# Side-chain substitutions at a nanobody interface with a tick lipocalin

The nanobody studied here covers a mixed surface on a lipocalin from Rhipicephalinae ticks. Several strands present aliphatic side chains among charged ones, the adjoining loops add glutamates and an arginine, and a segment near the C-terminus offers exposed backbone for hydrogen bonding. All structures and binding outcomes described here come from computation, not measurement.

Target sequence: MLPKVAFKVLLYVGCFTVLKGNCLSCGRRAYSIKKFFSTTEPIWTYTTSGRTNIRCLVDQVNVMEKSSVIFTRSCYNRQYKVARIFHGTFDHFRKKHMDVKPEGRGIKFQEDLLYISEDNSCAVILVTTKVCAKRLTYDLRIRNSHIKHRPHPKCVHEYEKYERYGKVLYDPSCQNILARKGMARLYEPENSRCQNRTN

Starting nanobody sequence: QVQLVESGGGLVQPGGSLRLSCAASGSTGSILAMGWYRQAPGEQRESVASMLINGLTAYADSVKGRFTISRDNAKNTVALQMNSLKPEDTAVYYCHAFVRRPRGVRDYWGQGTQVTVSS

Computed backbone of the complex, before any changes:
Amino acid sequence: MLPKVAFKVLLYVGCFTVLKGNCLSCGRRAYSIKKFFSTTEPIWTYTTSGRTNIRCLVDQVNVMEKSSVIFTRSCYNRQYKVARIFHGTFDHFRKKHMDVKPEGRGIKFQEDLLYISEDNSCAVILVTTKVCAKRLTYDLRIRNSHIKHRPHPKCVHEYEKYERYGKVLYDPSCQNILARKGMARLYEPENSRCQNRTN
Amino acid sequence: QVQLVESGGGLVQPGGSLRLSCAASGSTGSILAMGWYRQAPGEQRESVASMLINGLTAYADSVKGRFTISRDNAKNTVALQMNSLKPEDTAVYYCHAFVRRPRGVRDYWGQGTQVTVSS
Repeated sequence: MLPKVAFKVLLYVGCFTVLKGNCLSCGRRAYSIKKFFSTTEPIWTYTTSGRTNIRCLVDQVNVMEKSSVIFTRSCYNRQYKVARIFHGTFDHFRKKHMDVKPEGRGIKFQEDLLYISEDNSCAVILVTTKVCAKRLTYDLRIRNSHIKHRPHPKCVHEYEKYERYGKVLYDPSCQNILARKGMARLYEPENSRCQNRTN
Repeated sequence: QVQLVESGGGLVQPGGSLRLSCAASGSTGSILAMGWYRQAPGEQRESVASMLINGLTAYADSVKGRFTISRDNAKNTVALQMNSLKPEDTAVYYCHAFVRRPRGVRDYWGQGTQVTVSS
């Protein structure tokens, strides 16, 4: 039986030598989708792998809570402003994961953080929907303060690991969608056009 | 809790008008959006019009230019002015509220009011 002192010293030394290096590296930058949404800035979807005719896709956080977020998602579909309110629920264990429910009846989907920049200004997001079949879309999202310049090079590099020919949805005229007044159409996810939901 | 009571449905001829009203009571300060859904027999309930917390209004393509949603803050009511009604607008119309709760969000629905557009 090891002496209590020798056992405690052995455990401490082992943890200090191995865990100090690994724990510091592992815990230095934890990826959290909540961290990306924890902002008062508009969040633009700069590029998407989804096939779409929309422009100026933007999220604006209305309420941030400990385990959830309420946000308005807006875009232009052709010439019409489209908007809807969503509730995102953060997973306790999977810090990169968010379940998203629209107001009322509509398509639920999931968003997963694949990358976030050190300053939290941009992120690569996987969007998963299961209306007819499981569908995956890769988005490059950028906070408004960083949208007027070139996207952060590392964020672009991380996005290109998943999609090289994404459609750019943002241009400077998109800032006009942020005006509070106006009439919009109801936002519907791209997958609402599947066979089981075409009506 | 939020309670929603609709009124103003009925029978109208094609091309006519109706005004639906929905009175909200209870914890109305937590309402993030209010609006209208409709359901025709054998169909799924579909969104028609919504008014979001920031005053932005949203409409289904099928009612664009014909329907107008408005809010009376003094009475905690939302109204749907329905003009140029068509037989395709025949449905049960449901008031809807999207409400923030201490533990998430909840959808509240009225009992529905029948709108029938027929000769």

Residues are numbered sequentially along each chain, not by an antibody scheme. Each mutant is built from, and compared with, the best design so far, called the incumbent.

## 1. Phe98 to Tyr

Substituting the binder's Phe98 to Tyr, in CDR3, is predicted to impair binding. Both rings lie against the target's Ile85 and Glu103, so the hydroxyl brings no new partner. Elsewhere in the binder, Tyr37 gains a hydrogen bond to the backbone of the target's Glu103, while Arg100 loses touch with the target's Ile70. The contacts give no clear explanation, although a hydroxyl may be unwelcome in this partly nonpolar spot.

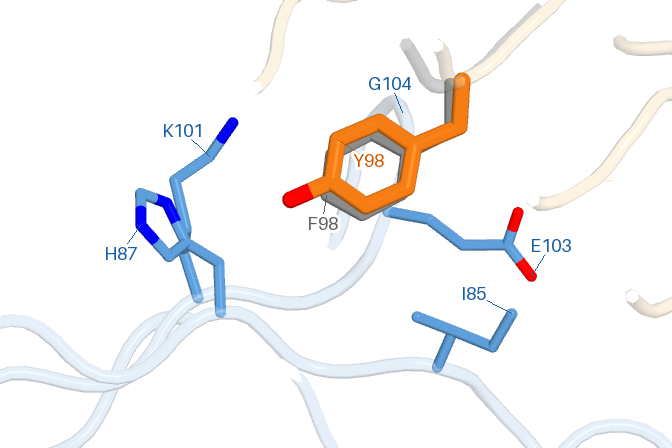
Phe98 to Tyr, with the old side chain in gray, the new one in orange, and target residues including Ile85, His87 and Glu103 in blue. Only one of the repeated predictions is pictured each time, with dashes for its possible hydrogen bonds; only those that persist from model to model count as bonds in the text.

## 2. Leu32 to Phe

With Leu32 to Phe in CDR1, the mutant underperforms in silico by a wide margin. The leucine rests against the target's Ile70, whereas the mutant cannot be placed reliably on the target. A rigid aromatic ring is probably too bulky for this aliphatic contact.

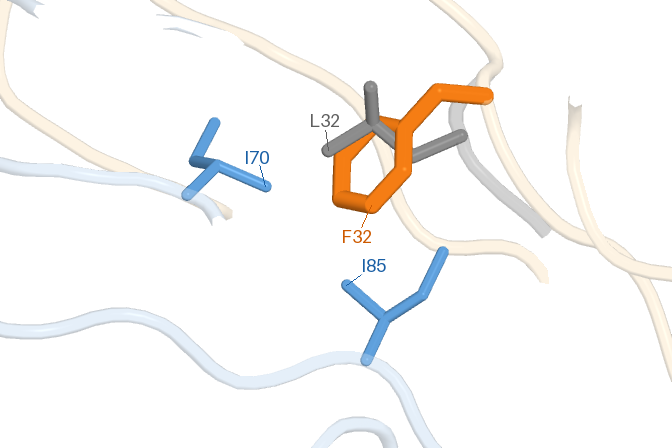
Leu32 to Phe, overlaid on the incumbent's pose, with the target's Ile70 and Ile85.

## 3. Leu52 to Lys

The CDR2 substitution Leu52 to Lys ranks far lower. Leucine makes a hydrophobic contact with the target's Ile85, and with lysine no dependable binding mode emerges. Bringing a charge against an isoleucine would carry a desolvation cost, which may account for the result.

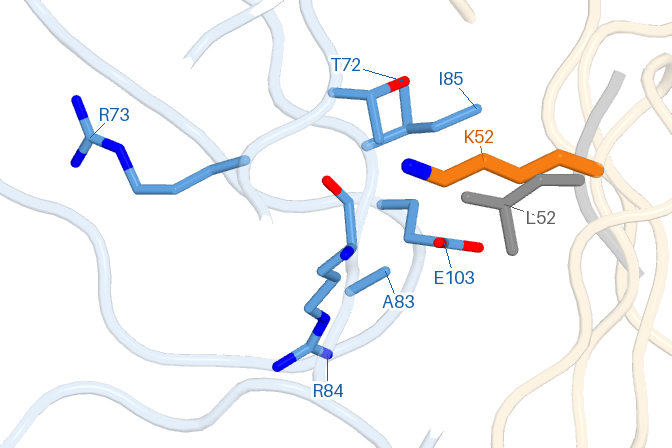
Leu52 to Lys, overlaid on the incumbent's pose, with target residues including Thr72, Ala83 and Ile85.

## 4. Thr57 to His and Ala58 to Trp

Together, Thr57 to His and Ala58 to Trp in CDR2 are predicted to be severely damaging. In the incumbent, Thr57 pairs its backbone with that of the target's Ala184, and Ala58 nestles against the target's Ala184 and Leu186. The mutant's position on the target is uncertain. Tryptophan could plausibly force the paired backbones apart, but its effect cannot be separated from that of the histidine.

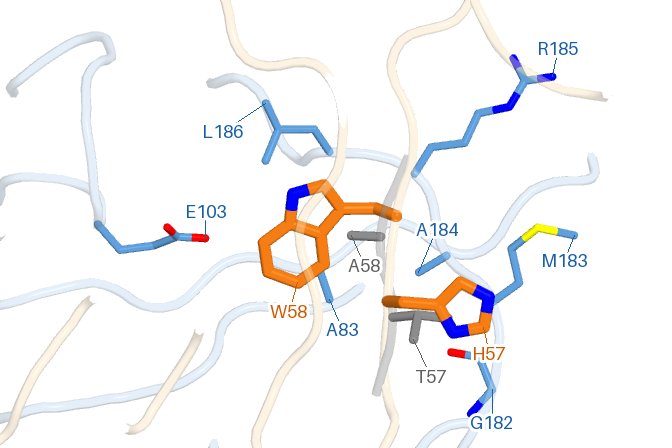
Thr57 to His and Ala58 to Trp, with target residues including Gly182 through Leu186.

## 5. Asn54 to Leu and Arg100 to Lys

The modelled interface deteriorates when Asn54 to Leu in CDR2 is combined with Arg100 to Lys in CDR3. Leu54 reaches the target's Arg180, where asparagine has no stable partner. Lys100 keeps the contact with the target's Val63 and the salt bridge to its Glu65, but no longer touches Ile70. The binder's Leu52 gains the target's Ala83, while its Leu56 loses Ala184. These mixed changes do not single out either substitution, and the starting design remains the incumbent.

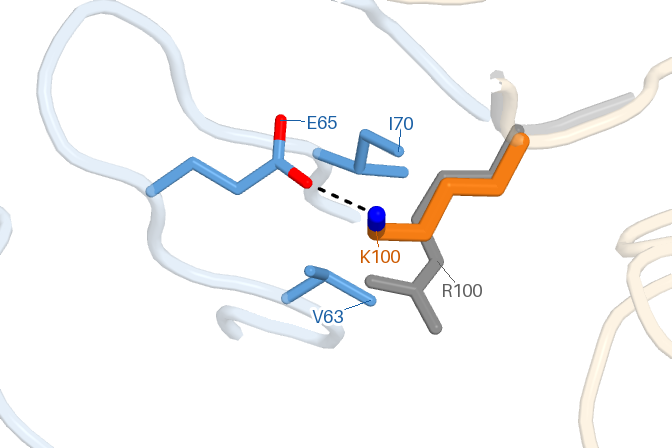
Arg100 to Lys, with the target's Val63, Glu65 and Ile70.

## 6. Arg103 to Gly

Changing the binder's Arg103 to Gly, in CDR3, is predicted to improve binding, and this mutant becomes the incumbent. Neither residue makes a persistent contact with the target, so the effect appears indirect. Among other shifts, the binder's Phe98 takes over from Arg100 against the target's Ile70. Glycine permits backbone angles that arginine disfavors and may let the loop settle more comfortably.

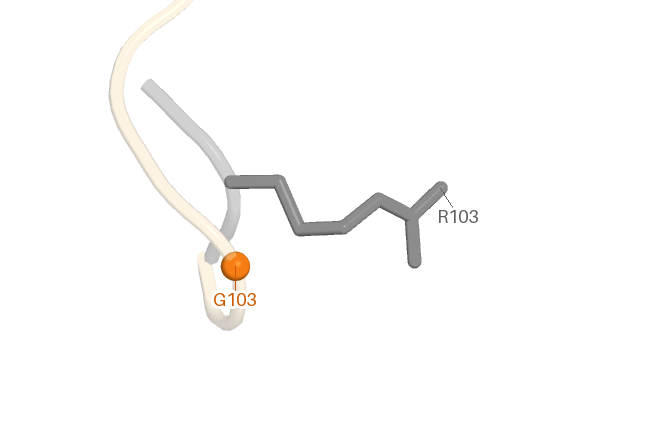
The binder's Arg103 to Gly, with no target residue close enough to be drawn.

## 7. Thr57 to Leu and Val105 to Ala

The pairing of Thr57 to Leu in CDR2 with Val105 to Ala in CDR3 outperforms the incumbent in silico, and both are carried forward. Leu57 preserves the main-chain hydrogen bonds that Thr57 now makes with the target's Gly182 and Ala184, but gives up the hydroxyl's bond to Gly182. Ala105 still touches the target's Ile70, though no longer His87.

In the framework, Ser47 meets the target's Leu186, and Arg45 stops pressing against the target's Arg105, possibly easing repulsion between like charges. Neither substitution can be credited alone.

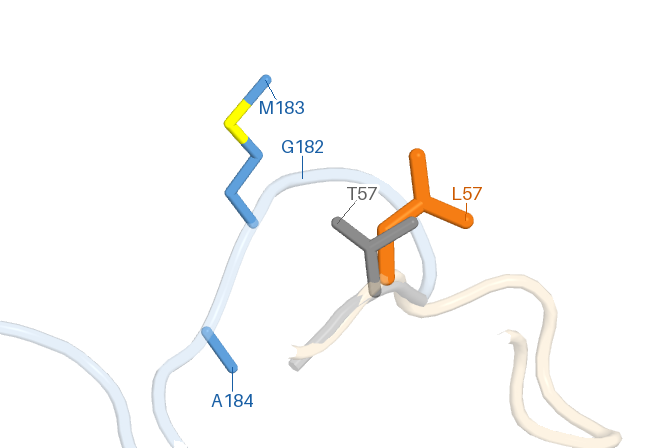
Thr57 to Leu, with the target's Gly182, Met183 and Ala184.

## 8. Arg100 to Leu

Arg100 to Leu is predicted to be tolerated, ranking about level with the incumbent, which is retained. Leucine forfeits the salt bridge to the target's Glu65, but keeps the contact with Val63 and adds Ile70. Nonpolar contact seems to compensate for the lost ion pair, suggesting that this position does not need a positive charge.

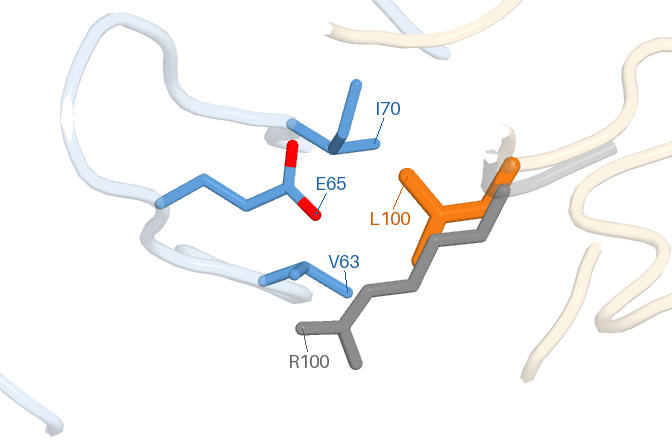
Arg100 to Leu, with the target's Val63, Glu65 and Ile70.

## 9. Asp107 to Tyr

Asp107 to Tyr, in CDR3, ranks far below the incumbent. The aspartate forms a salt bridge with the target's Lys101 and a hydrogen bond to the backbone of its Gly104. With tyrosine, the complex has no trustworthy arrangement. A large neutral ring is presumably a poor replacement for a compact carboxylate that serves both partners.

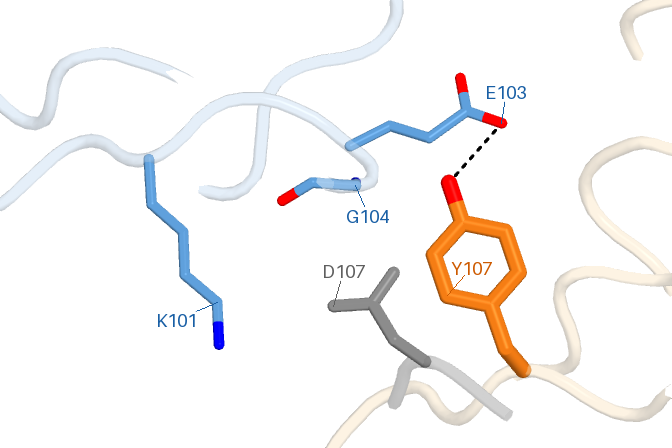
Asp107 to Tyr, with the target's Lys101, Glu103 and Gly104.

## 10. Phe98 to Leu

The mutant carrying Phe98 to Leu underperforms in silico. The incumbent's phenyl ring spans the target's Ile85, His87 and Glu103, of which leucine reaches only Glu103. The binder's Ser47 also loses the target's Leu186. Taken with the tyrosine mutant, this suggests a preference for a broad ring without a polar tip.

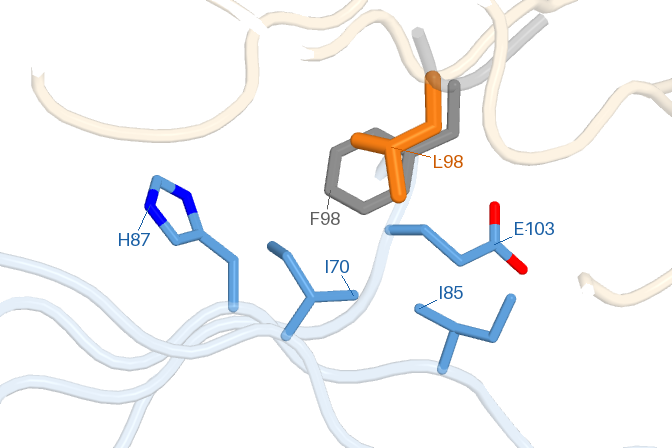
Phe98 to Leu, with the target's Ile70, Ile85, His87 and Glu103.

## 11. Arg100 to Tyr

Arg100 to Tyr is predicted to be advantageous and enters the incumbent. Tyrosine lies across the target's Val63, Glu65 and Ile70, and replaces the salt bridge to Glu65 with a hydrogen bond. The backbone of the binder's Gly103 now also bonds to Glu65, and the binder's Tyr37 bonds to the target's Glu103. Tyrosine appears to combine leucine's nonpolar coverage with arginine's ability to engage the glutamate.

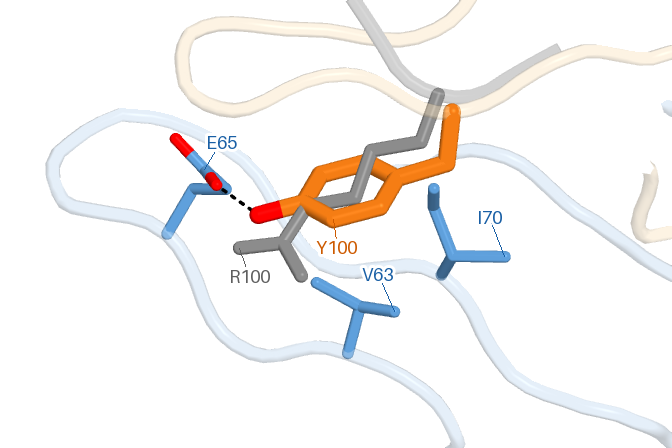
Arg100 to Tyr, with the target's Val63, Glu65 and Ile70.

## 12. Tyr100 to Phe

With Tyr100 to Phe, the design ranks lower. The ring stays against the target's Val63 and Glu65, but the hydrogen bond to Glu65 and the contact with Ile70 disappear, as does the bond from the binder's Tyr37 to the target's Glu103. Since only the hydroxyl is removed, that group probably contributes both by bonding and by positioning the ring.

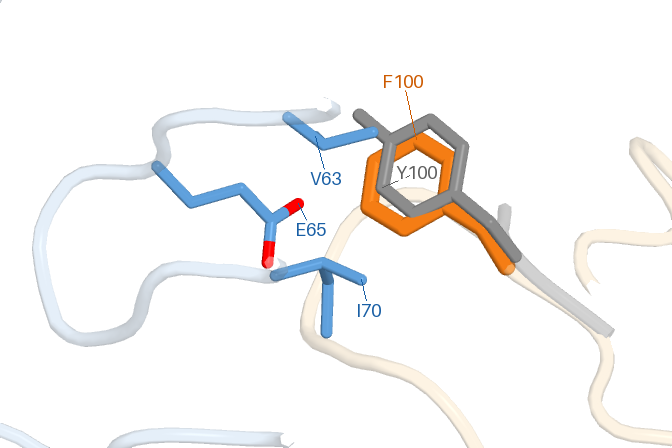
Tyr100 to Phe, with the target's Val63, Glu65 and Ile70.

## 13. Pro102 to Leu

The CDR3 substitution Pro102 to Leu is predicted to impair binding. Proline only grazes the target's Glu65, and leucine finds no lasting contact. The neighboring Gly103 of the binder, however, loses its backbone hydrogen bond to Glu65. Proline's constrained ring may hold the loop in the shape that this bond requires.

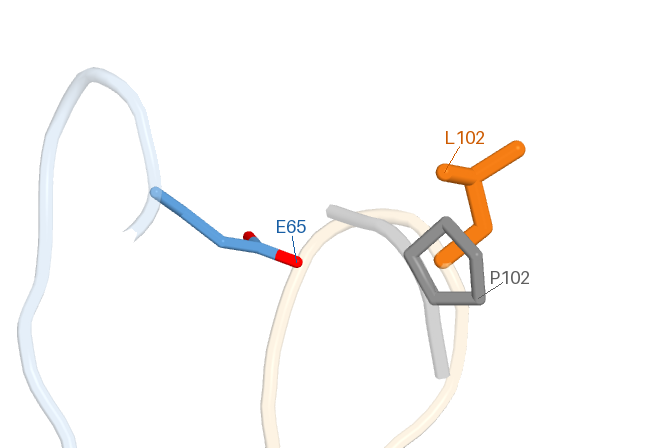
Pro102 to Leu, with the target's Glu65.

## 14. Ala58 to Val

The modelled interface improves with Ala58 to Val, which is carried forward. Alanine touches only the target's Leu186 in the incumbent, whereas valine reaches Arg185 as well. The gain comes even though the binder's Leu52 loses the target's Ala83 and its Asp61 fits less closely against Arg185. A small β-branched residue suits an extended backbone and likely fills spare room beside the target's strand.

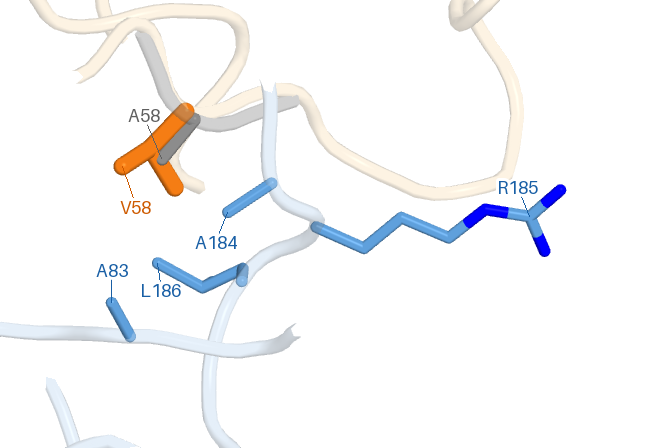
Ala58 to Val, with the target's Ala83, Ala184, Arg185 and Leu186.

## 15. Val58 to Leu and Tyr59 to Trp

Combining Val58 to Leu with Tyr59 to Trp in CDR2 ranks far lower, leaving the incumbent unchanged. Leu58 contacts the target's Ala83 and Ala184 instead of Arg185 and Leu186. Trp59, like tyrosine, rests on the target's Met183 and pairs its backbone with Ala184 and Leu186. Elsewhere, the binder's Tyr37 loses its bond to the target's Glu103, while its Gly104 gains a backbone bond to Glu65. Crowding is possible, but the contacts explain neither the size of the drop nor which substitution is responsible.

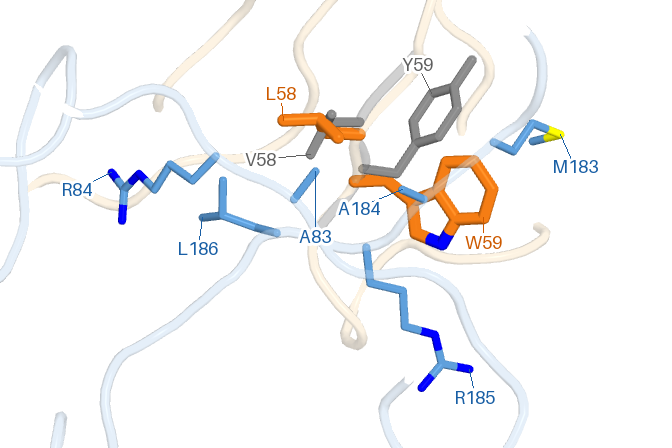
Val58 to Leu and Tyr59 to Trp, with target residues including Ala83 and Met183 through Leu186.

## The final design and the target's preferences

The best design overall is mutant 14, which carries Thr57 to Leu, Ala58 to Val, Arg100 to Tyr, Arg103 to Gly and Val105 to Ala. It far outperforms the starting design in silico, and its interface is predicted with confidence.

Final nanobody sequence: QVQLVESGGGLVQPGGSLRLSCAASGSTGSILAMGWYRQAPGEQRESVASMLINGLLVYADSVKGRFTISRDNAKNTVALQMNSLKPEDTAVYYCHAFVYRPGGARDYWGQGTQVTVSS

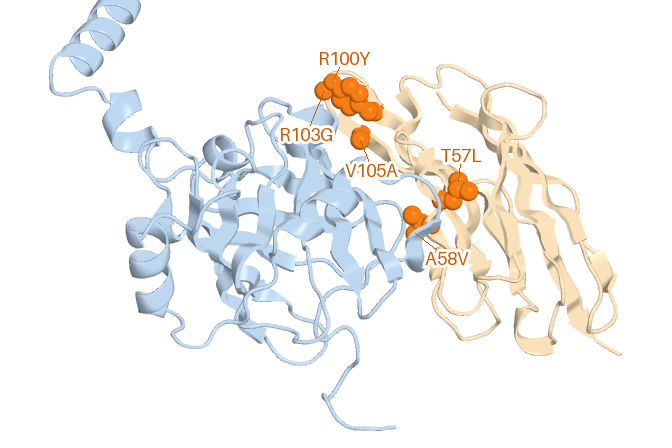
The final complex, with the target in pale blue, the binder in pale orange, and side chains that differ from the start as orange spheres.

The predictions favor a CDR2 whose residues 57 and 59 pair backbones with the target's Gly182, Ala184 and Leu186, with a compact valine between them. They favor leucines at binder positions 32 and 52, against the target's Ile70 and Ile85. In CDR3, they prefer phenylalanine at 98, tyrosine at 100 to cover the target's Val63 and Ile70 while bonding to Glu65, and aspartate at 107 opposite the target's Lys101. Proline at 102 and glycine at 103 appear to help through loop shape. The framework's Tyr37, Asp61 and Trp109 also engage the target, but remain untested by substitution.

The predictions disfavor an aromatic ring at binder position 32 or 107, a positive charge at 52, a smaller or hydroxylated side chain at 98, and loss of the hydroxyl at 100. Side chains larger than valine at 58 also warrant caution, although they appear only alongside a second substitution.